The starting design is a 77-residue minibinder set against a YbjN domain-containing protein from Actinomycetes.

Target: MSAVEVLRAYLVDNEIEHEEIGETSFSLTLPGEKKLQTPVRLDVGSHALGVHAFVCRNPDENHARVYRWLLERNLRMYAVSFAVDRTGDIYLEARLPLSAVEPDELDRILGSVLANADESFNAILELGFASSIRKEWEWRISRGESTRNLEAFRGWLEA

Starting design: MTLRERAIRAFRKYAKVAAVNELPLGVIAQVIRYRDDDGEVVFLQIDIPYRAAELSDEELEEVVREKVEEERRKWGQ

The predicted pose of the binder on its target:
Amino acid sequence: MSAVEVLRAYLVDNEIEHEEIGETSFSLTLPGEKKLQTPVRLDVGSHALGVHAFVCRNPDENHARVYRWLLERNLRMYAVSFAVDRTGDIYLEARLPLSAVEPDELDRILGSVLANADESFNAILELGFASSIRKEWEWRISRGESTRNLEAFRGWLEA
Amino acid sequence: MTLRERAIRAFRKYAKVAAVNELPLGVIAQVIRYRDDDGEVVFLQIDIPYRAAELSDEELEEVVREKVEEERRKWGQ
């Protein structure tokens, strides 16, 4: 079976919603708890399967601290790495040799994408959007509005 | 109904939506843009501020429409 056929069968067998784009690309969205939706593009090339997952838009601030955090995290993630594109957006990236495209490895890589995107999301927001988080917190408190959407940051907001 | 849920419905009227998440200042949507000859799928990022929760659904749809059109112009669509 071709890598495209293996990937397609894997997605269908595991009931993962996806769209096929052209003959060799797939788009899908992974559900998380902290980052509710992580969009993923899968591109079957001539030598490798490319995995591209959007994590977070270009941070507002503290870029050096964000990038250091991402680089240190890269040391401990299975088969994926954080990357920053030319617009400053943050992705998780992987390339898998076509000979390794099989259900168990697809499970491991997509699981790694989901877990790492979901587990890193609040840390990236806290570092890269700190001023915006505090401004929104203060605004909601001043108006007597709910701060539930900011609960992940309450500890440092109230420190 | 949350702003995120309202935004999802509004965005679906004007774009193919890949994801909508909450950010500290609002919600962010990734909408799909197809590149021509590259065959690459690109996500356009569009923010909706939390203050938009004060808008009616009709007003929110108009805001979303304008933002989608603006992002498409930036990318030459």

The binder's first strand forms hydrogen bonds with target Thr29, Leu36 and Gln37, while its Gln30, Phe43 and Gln45 cover target Pro39 and Phe54. In the loop after the first strand, binder Pro24 and Leu25 lie against a helical surface comprising target Leu125, Phe129, Ser132 and Ile133, and binder Tyr50 reaches target Glu136 and Asn149. All structures and binding effects described here are computed, not measured.

## Candidate 1: Q45E

Q45E leaves the prediction essentially unchanged, so the starting design remains the baseline. Glutamate in the binder's third strand rests against target Phe54 just as the similarly shaped glutamine does, and its charge finds no steady partner.

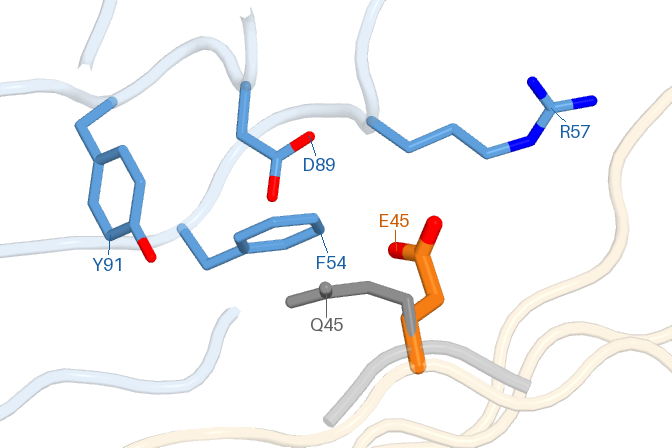
Q45E with target Phe54, Arg57, Asp89 and Tyr91, showing the old side chain in gray, the new in orange and target residues in blue. Here and below, any dashes link polar atoms that lie close in one sampled model; the text counts only contacts that most of the models share.

## Candidate 2: F11L/G39K

F11L/G39K is favored by the calculation and becomes the baseline. Position 11, in the binder's first helix, has no lasting target contact, and Lys39 only grazes target Ile21. Elsewhere, binder Leu23 meets target Phe121 and binder Gln45 hydrogen-bonds to target Asp89. The benefit may be indirect and cannot be assigned to either substitution.

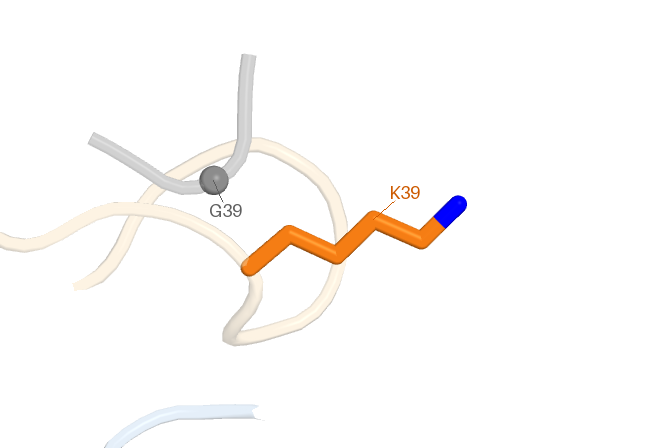
G39K, with no target residue close enough to be drawn.

## Candidate 3: Y50K

Y50K is predicted to weaken binding. Tyrosine in the binder's second helix lies against target Glu136, Arg140 and Asn149, hydrogen-bonding to the last. Lysine gives up these contacts and brings a positive charge near Arg140, so lost packing and repulsion probably both contribute.

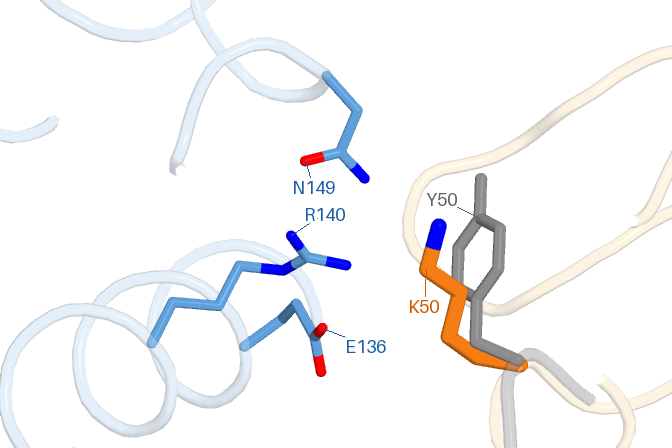
Y50K with target Glu136, Arg140 and Asn149.

## Candidate 4: A19K/E54I

A19K/E54I comes out far behind in the prediction, with no reliable binding arrangement. In the baseline, the binder's small Ala19 fits against target Gln37 and Pro39, and its Glu54 forms a salt bridge with target Arg143. Lysine may crowd the first site, and isoleucine cannot pair with arginine; either could be responsible.

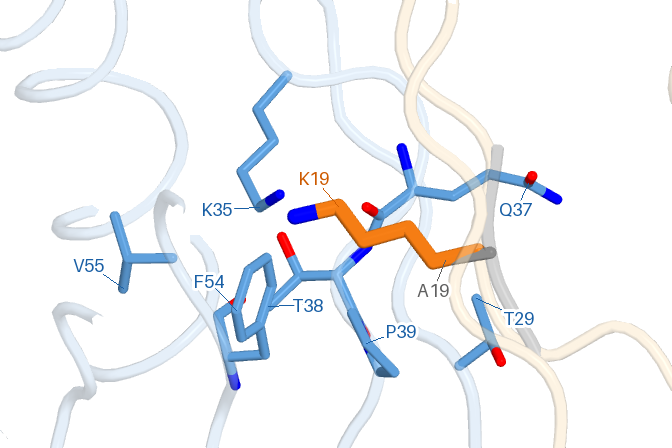
A19K laid onto the earlier design's pose, with nearby target residues including Gln37, Pro39 and Phe54.

## Candidate 5: D47L

The calculation disfavors D47L and cannot place the variant with confidence. Asp47, in the binder's third strand, only brushes target Arg57 in the baseline. Its negative charge may nonetheless complement that arginine in a way leucine cannot.

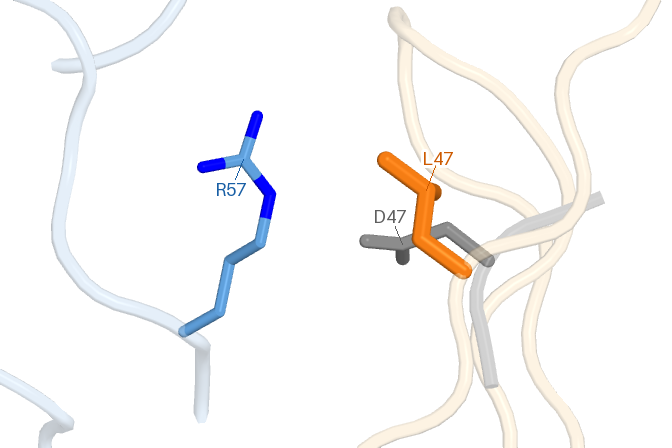
D47L with target Arg57.

## Candidate 6: Y34F

Y34F is inferior by the score. Both rings contact target Ile21 from the binder's second strand, but phenylalanine lacks the hydroxyl that hydrogen-bonds to target Glu19. That lost bond is a likely cause, although binder Tyr50 also loses its packing against target Asn149.

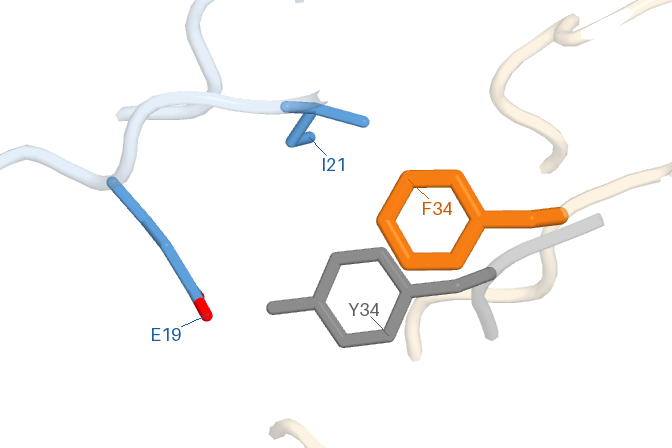
Y34F with target Glu19 and Ile21.

## Candidate 7: P24Q

P24Q comes out behind, and its position on the target is uncertain. The binder's proline sits against target Leu125 and Ile133. Glutamine, being polar and flexible, plausibly suits this nonpolar surface less well and leaves the loop less restrained.

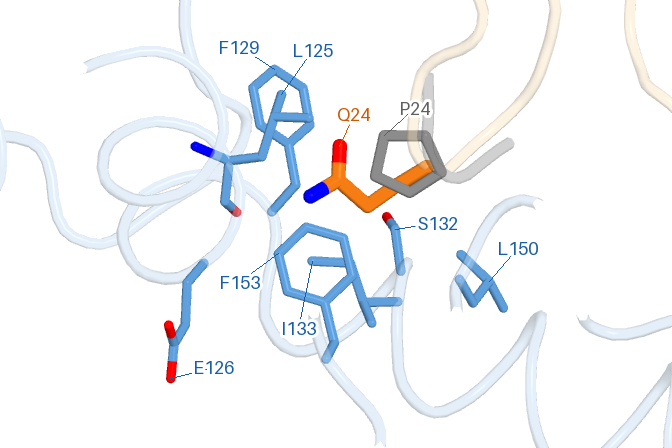
P24Q laid onto the earlier design's pose, with nearby target residues including Leu125, Phe129, Ile133 and Phe153.

## Candidate 8: R33L/V41I/Q45E

Together, R33L/V41I/Q45E are predicted to strengthen binding, and all three are carried forward. Binder position 33 stays off the interface, and Ile41 keeps valine's contacts with target Ile21 and Arg41. Binder Glu45 exchanges glutamine's contacts with target Phe54 and Asp89 for a salt bridge to target Arg57, despite the like charge of Asp89 nearby. Binder Pro24 also reaches target Phe153, and binder Arg51 pairs with target Glu136. Since Q45E alone was neutral earlier, the gain cannot simply be credited to it.

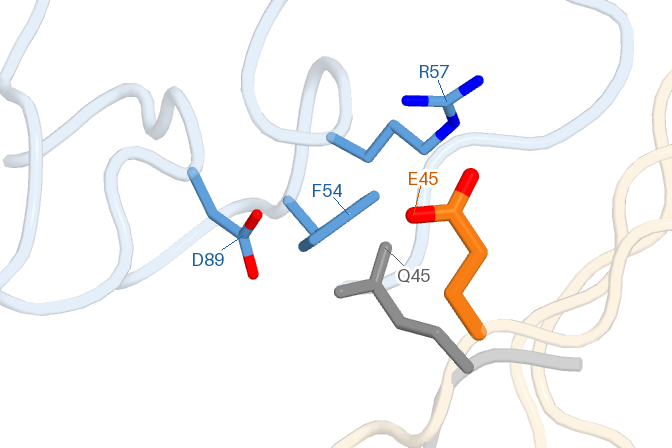
Q45E with target Phe54, Arg57 and Asp89.

## Candidate 9: L25F/K74R

L25F/K74R comes out ahead in the prediction and replaces the baseline. Phenylalanine in the binder's loop retains leucine's contacts with target Phe129 and Ser132 and extends to Ile133. Position 74, in the third helix, makes no steady contact either way. Fuller coverage of the nonpolar patch is the likelier explanation, though the substitutions are not tested separately.

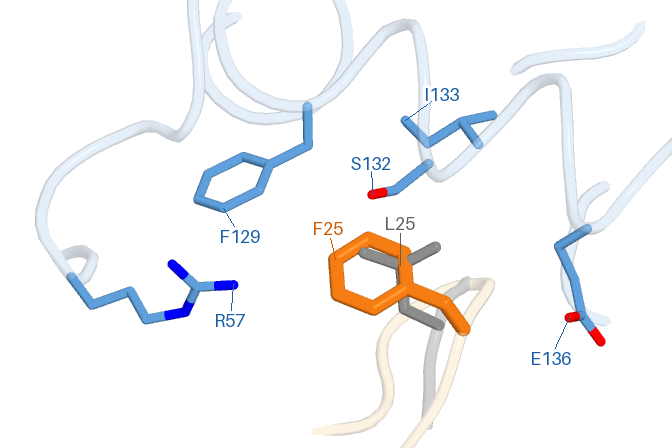
L25F with target Arg57, Phe129, Ser132, Ile133 and Glu136.

## Candidate 10: E40K/Y50K

E40K/Y50K is strongly disfavored by the calculation. Binder position 40 loses a marginal contact with target Ile21. Binder Lys50 now forms a salt bridge with target Glu136 but again lies near target Arg140, which may offset that attraction. The charge reversal at position 40 could add to the loss.

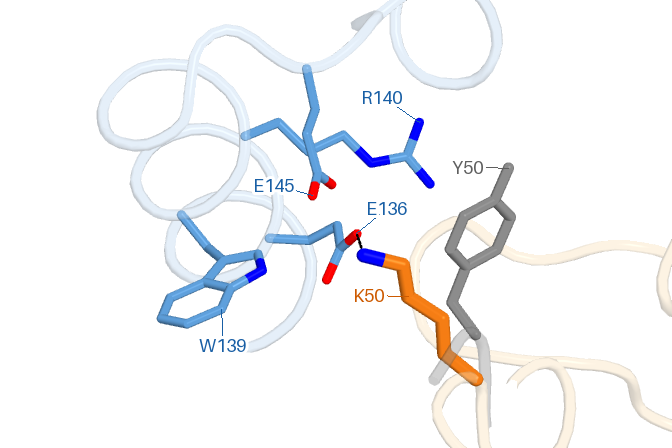
Y50K with target Glu136, Trp139, Arg140 and Glu145.

## Candidate 11: E40R/F43Y

By the score, E40R/F43Y is inferior to the baseline. Binder Arg40 finds no partner, while Tyr43 keeps phenylalanine's contact with target Pro39 and adds Phe54. However, binder Gln30 leaves Pro39, and binder Ile41 loses its backbone hydrogen bond to target Arg41. The added hydroxyl may disturb neighboring packing, or the positive charge at position 40 may be unwelcome.

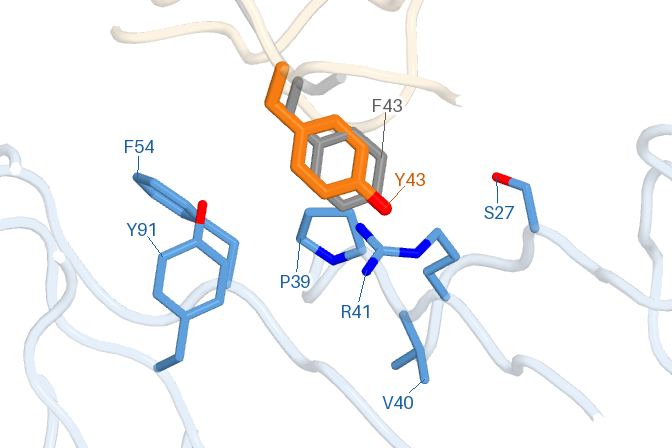
F43Y with nearby target residues including Pro39, Val40, Arg41 and Phe54.

## Candidate 12: F25G/I32V

Binding is predicted to weaken with F25G/I32V. Binder Gly25 gains a backbone hydrogen bond to target Glu136 but has no ring to cover target Phe129, Ser132 and Ile133. Binder Pro24 shifts toward that surface, abandoning target Asn149, Leu150 and Phe153, which suggests that proline alone cannot cover both areas. Binder Val32 also loses isoleucine's faint contacts with target Glu19 and Ser27.

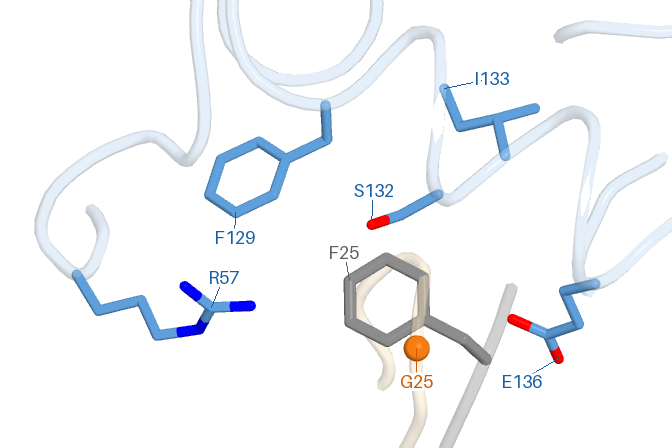
F25G with target Arg57, Phe129, Ser132, Ile133 and Glu136.

## Candidate 13: Q30F/Y50V

Q30F/Y50V falls far behind in the prediction and yields no dependable model of the complex. Phenylalanine may be too bulky where binder Gln30 fits against target Pro39 and Phe54, and valine's branching is poorly suited to the binder's helix. Their separate effects are unknown.

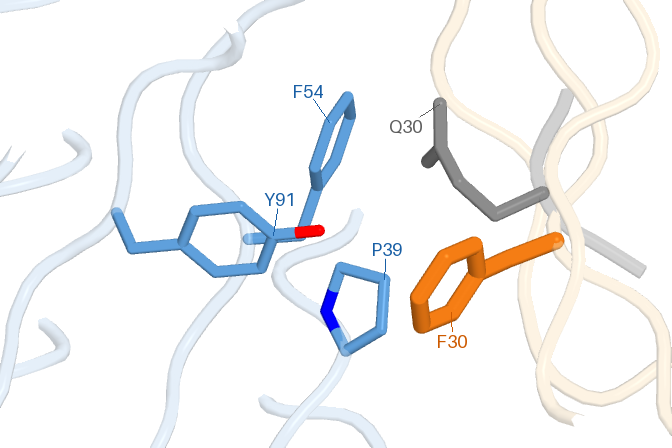
Q30F with target Pro39, Phe54 and Tyr91.

## Candidate 14: Y50L

Y50L is superior by the score and becomes the baseline. Binder Tyr50 by now only skims target Glu136 and Arg140, whereas leucine settles against Glu136. Leucine probably suits the site because it favors helices, reaches further than valine and avoids lysine's positive charge beside Arg140.

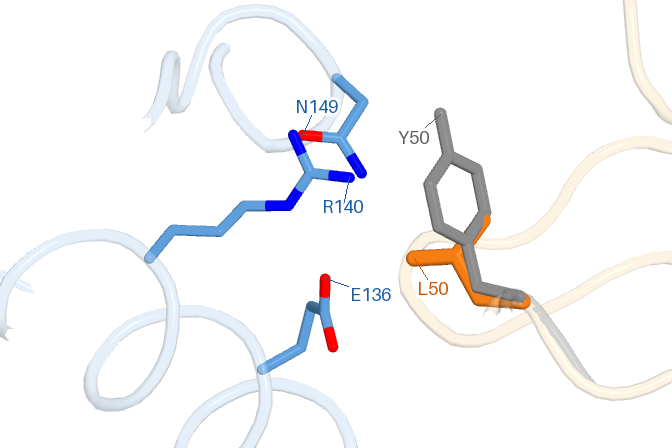
Y50L with target Glu136, Arg140 and Asn149.

## Candidate 15: E22D/F25Y

E22D/F25Y is predicted to weaken binding greatly. Binder position 22 remains peripheral, but neighboring Leu23 loses target Phe121. Binder Tyr25 keeps target Phe129 and Ser132 and hydrogen-bonds to target Arg57, yet gives up Ile133. The hydroxyl may draw the ring away from its nonpolar seat, although E22D could also contribute.

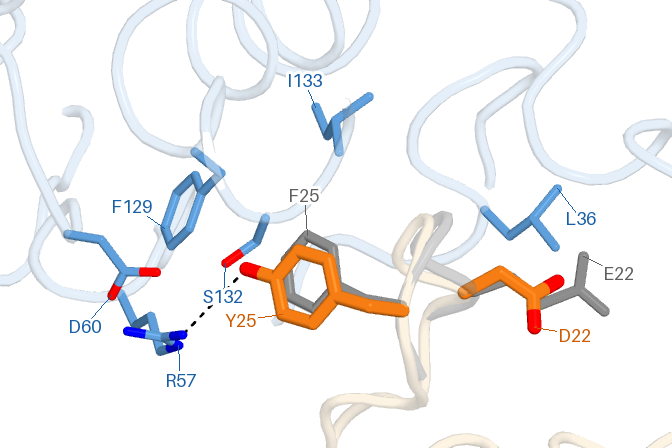
F25Y and E22D with nearby target residues including Leu36, Arg57, Phe129 and Ile133.

## Candidate 16: V20D/R51Y

The calculation strongly disfavors V20D/R51Y. Binder Asp20 preserves the backbone hydrogen bond to target Gln37, though aspartate suits a strand less well than valine. Binder Tyr51 loses arginine's salt bridge with target Glu136 and its packing against Trp139. Binder Arg4 also leaves target Leu36 and Gln37, so the cost may be spread across the interface.

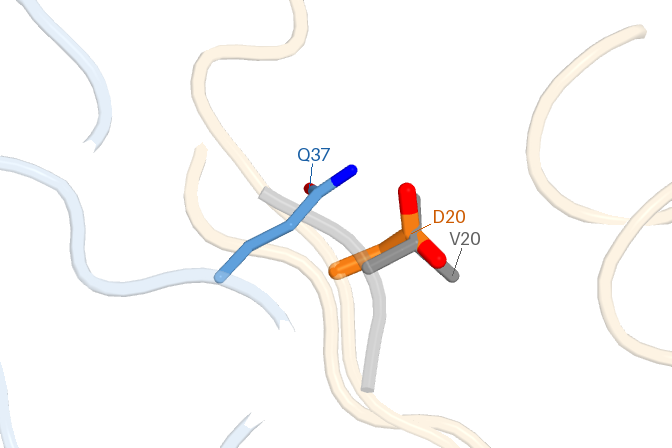
V20D with target Gln37.

## Candidate 17: T2S/F25Y

T2S/F25Y comes out far behind in the prediction. Binder position 2 has no lasting target contact with either side chain, while Tyr25 again loses target Ile133, this time without bonding to Arg57. Two large losses sharing F25Y point toward the hydroxyl, though neither isolates it.

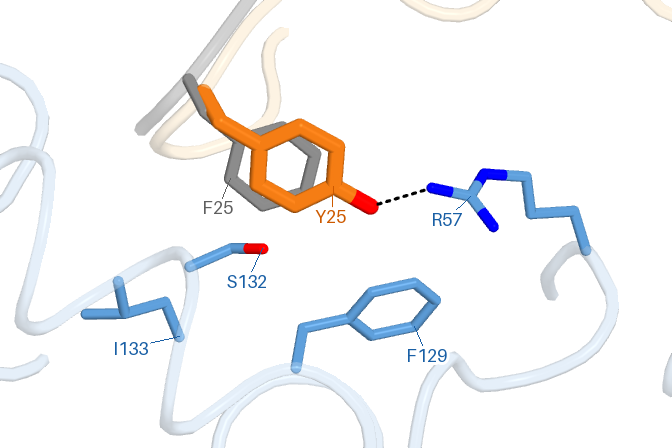
F25Y with target Arg57, Phe129, Ser132 and Ile133.

## What the target asks of a binder

The best design is candidate 14, which carries F11L/L25F/R33L/G39K/V41I/Q45E/Y50L/K74R. It is far superior to the start by the score, and its interface is modelled with confidence.

Final design: MTLRERAIRALRKYAKVAAVNELPFGVIAQVILYRDDDKEIVFLEIDIPLRAAELSDEELEEVVREKVEEERRRWGQ

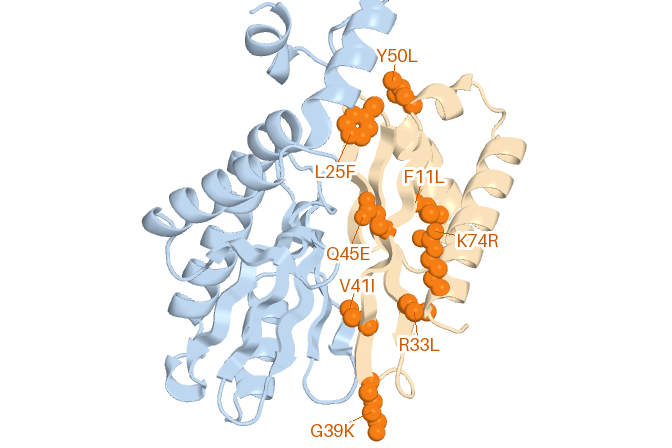
The final complex, with the target in pale blue, the binder in pale orange and side chains that differ from the start as orange spheres.

The predictions favor a binder whose first strand hydrogen-bonds to target Thr29, Leu36 and Gln37, with a small Ala19 beside target Pro39. Binder Leu23, Pro24 and Phe25 supply nonpolar cover for the target surface formed by Phe121, Leu125, Phe129, Ile133, Leu150 and Phe153. Binder Gln30 and Phe43 cover target Pro39, and binder Ile41 meets target Ile21 and Arg41.

Around these contacts, the predictions favor a hydroxyl on binder Tyr34 for target Glu19, acidic side chains at binder positions 45 and 47 facing target Arg57, and binder Leu50 and Arg51 against target Glu136. They disfavor glutamine at binder position 24, leucine at 47, phenylalanine at 34 and lysine at 50. On evidence from paired substitutions only, they also argue against tyrosine or glycine at 25, bulkier residues at 19 and 30, positive charge at 40, and replacing Val20 or Arg51.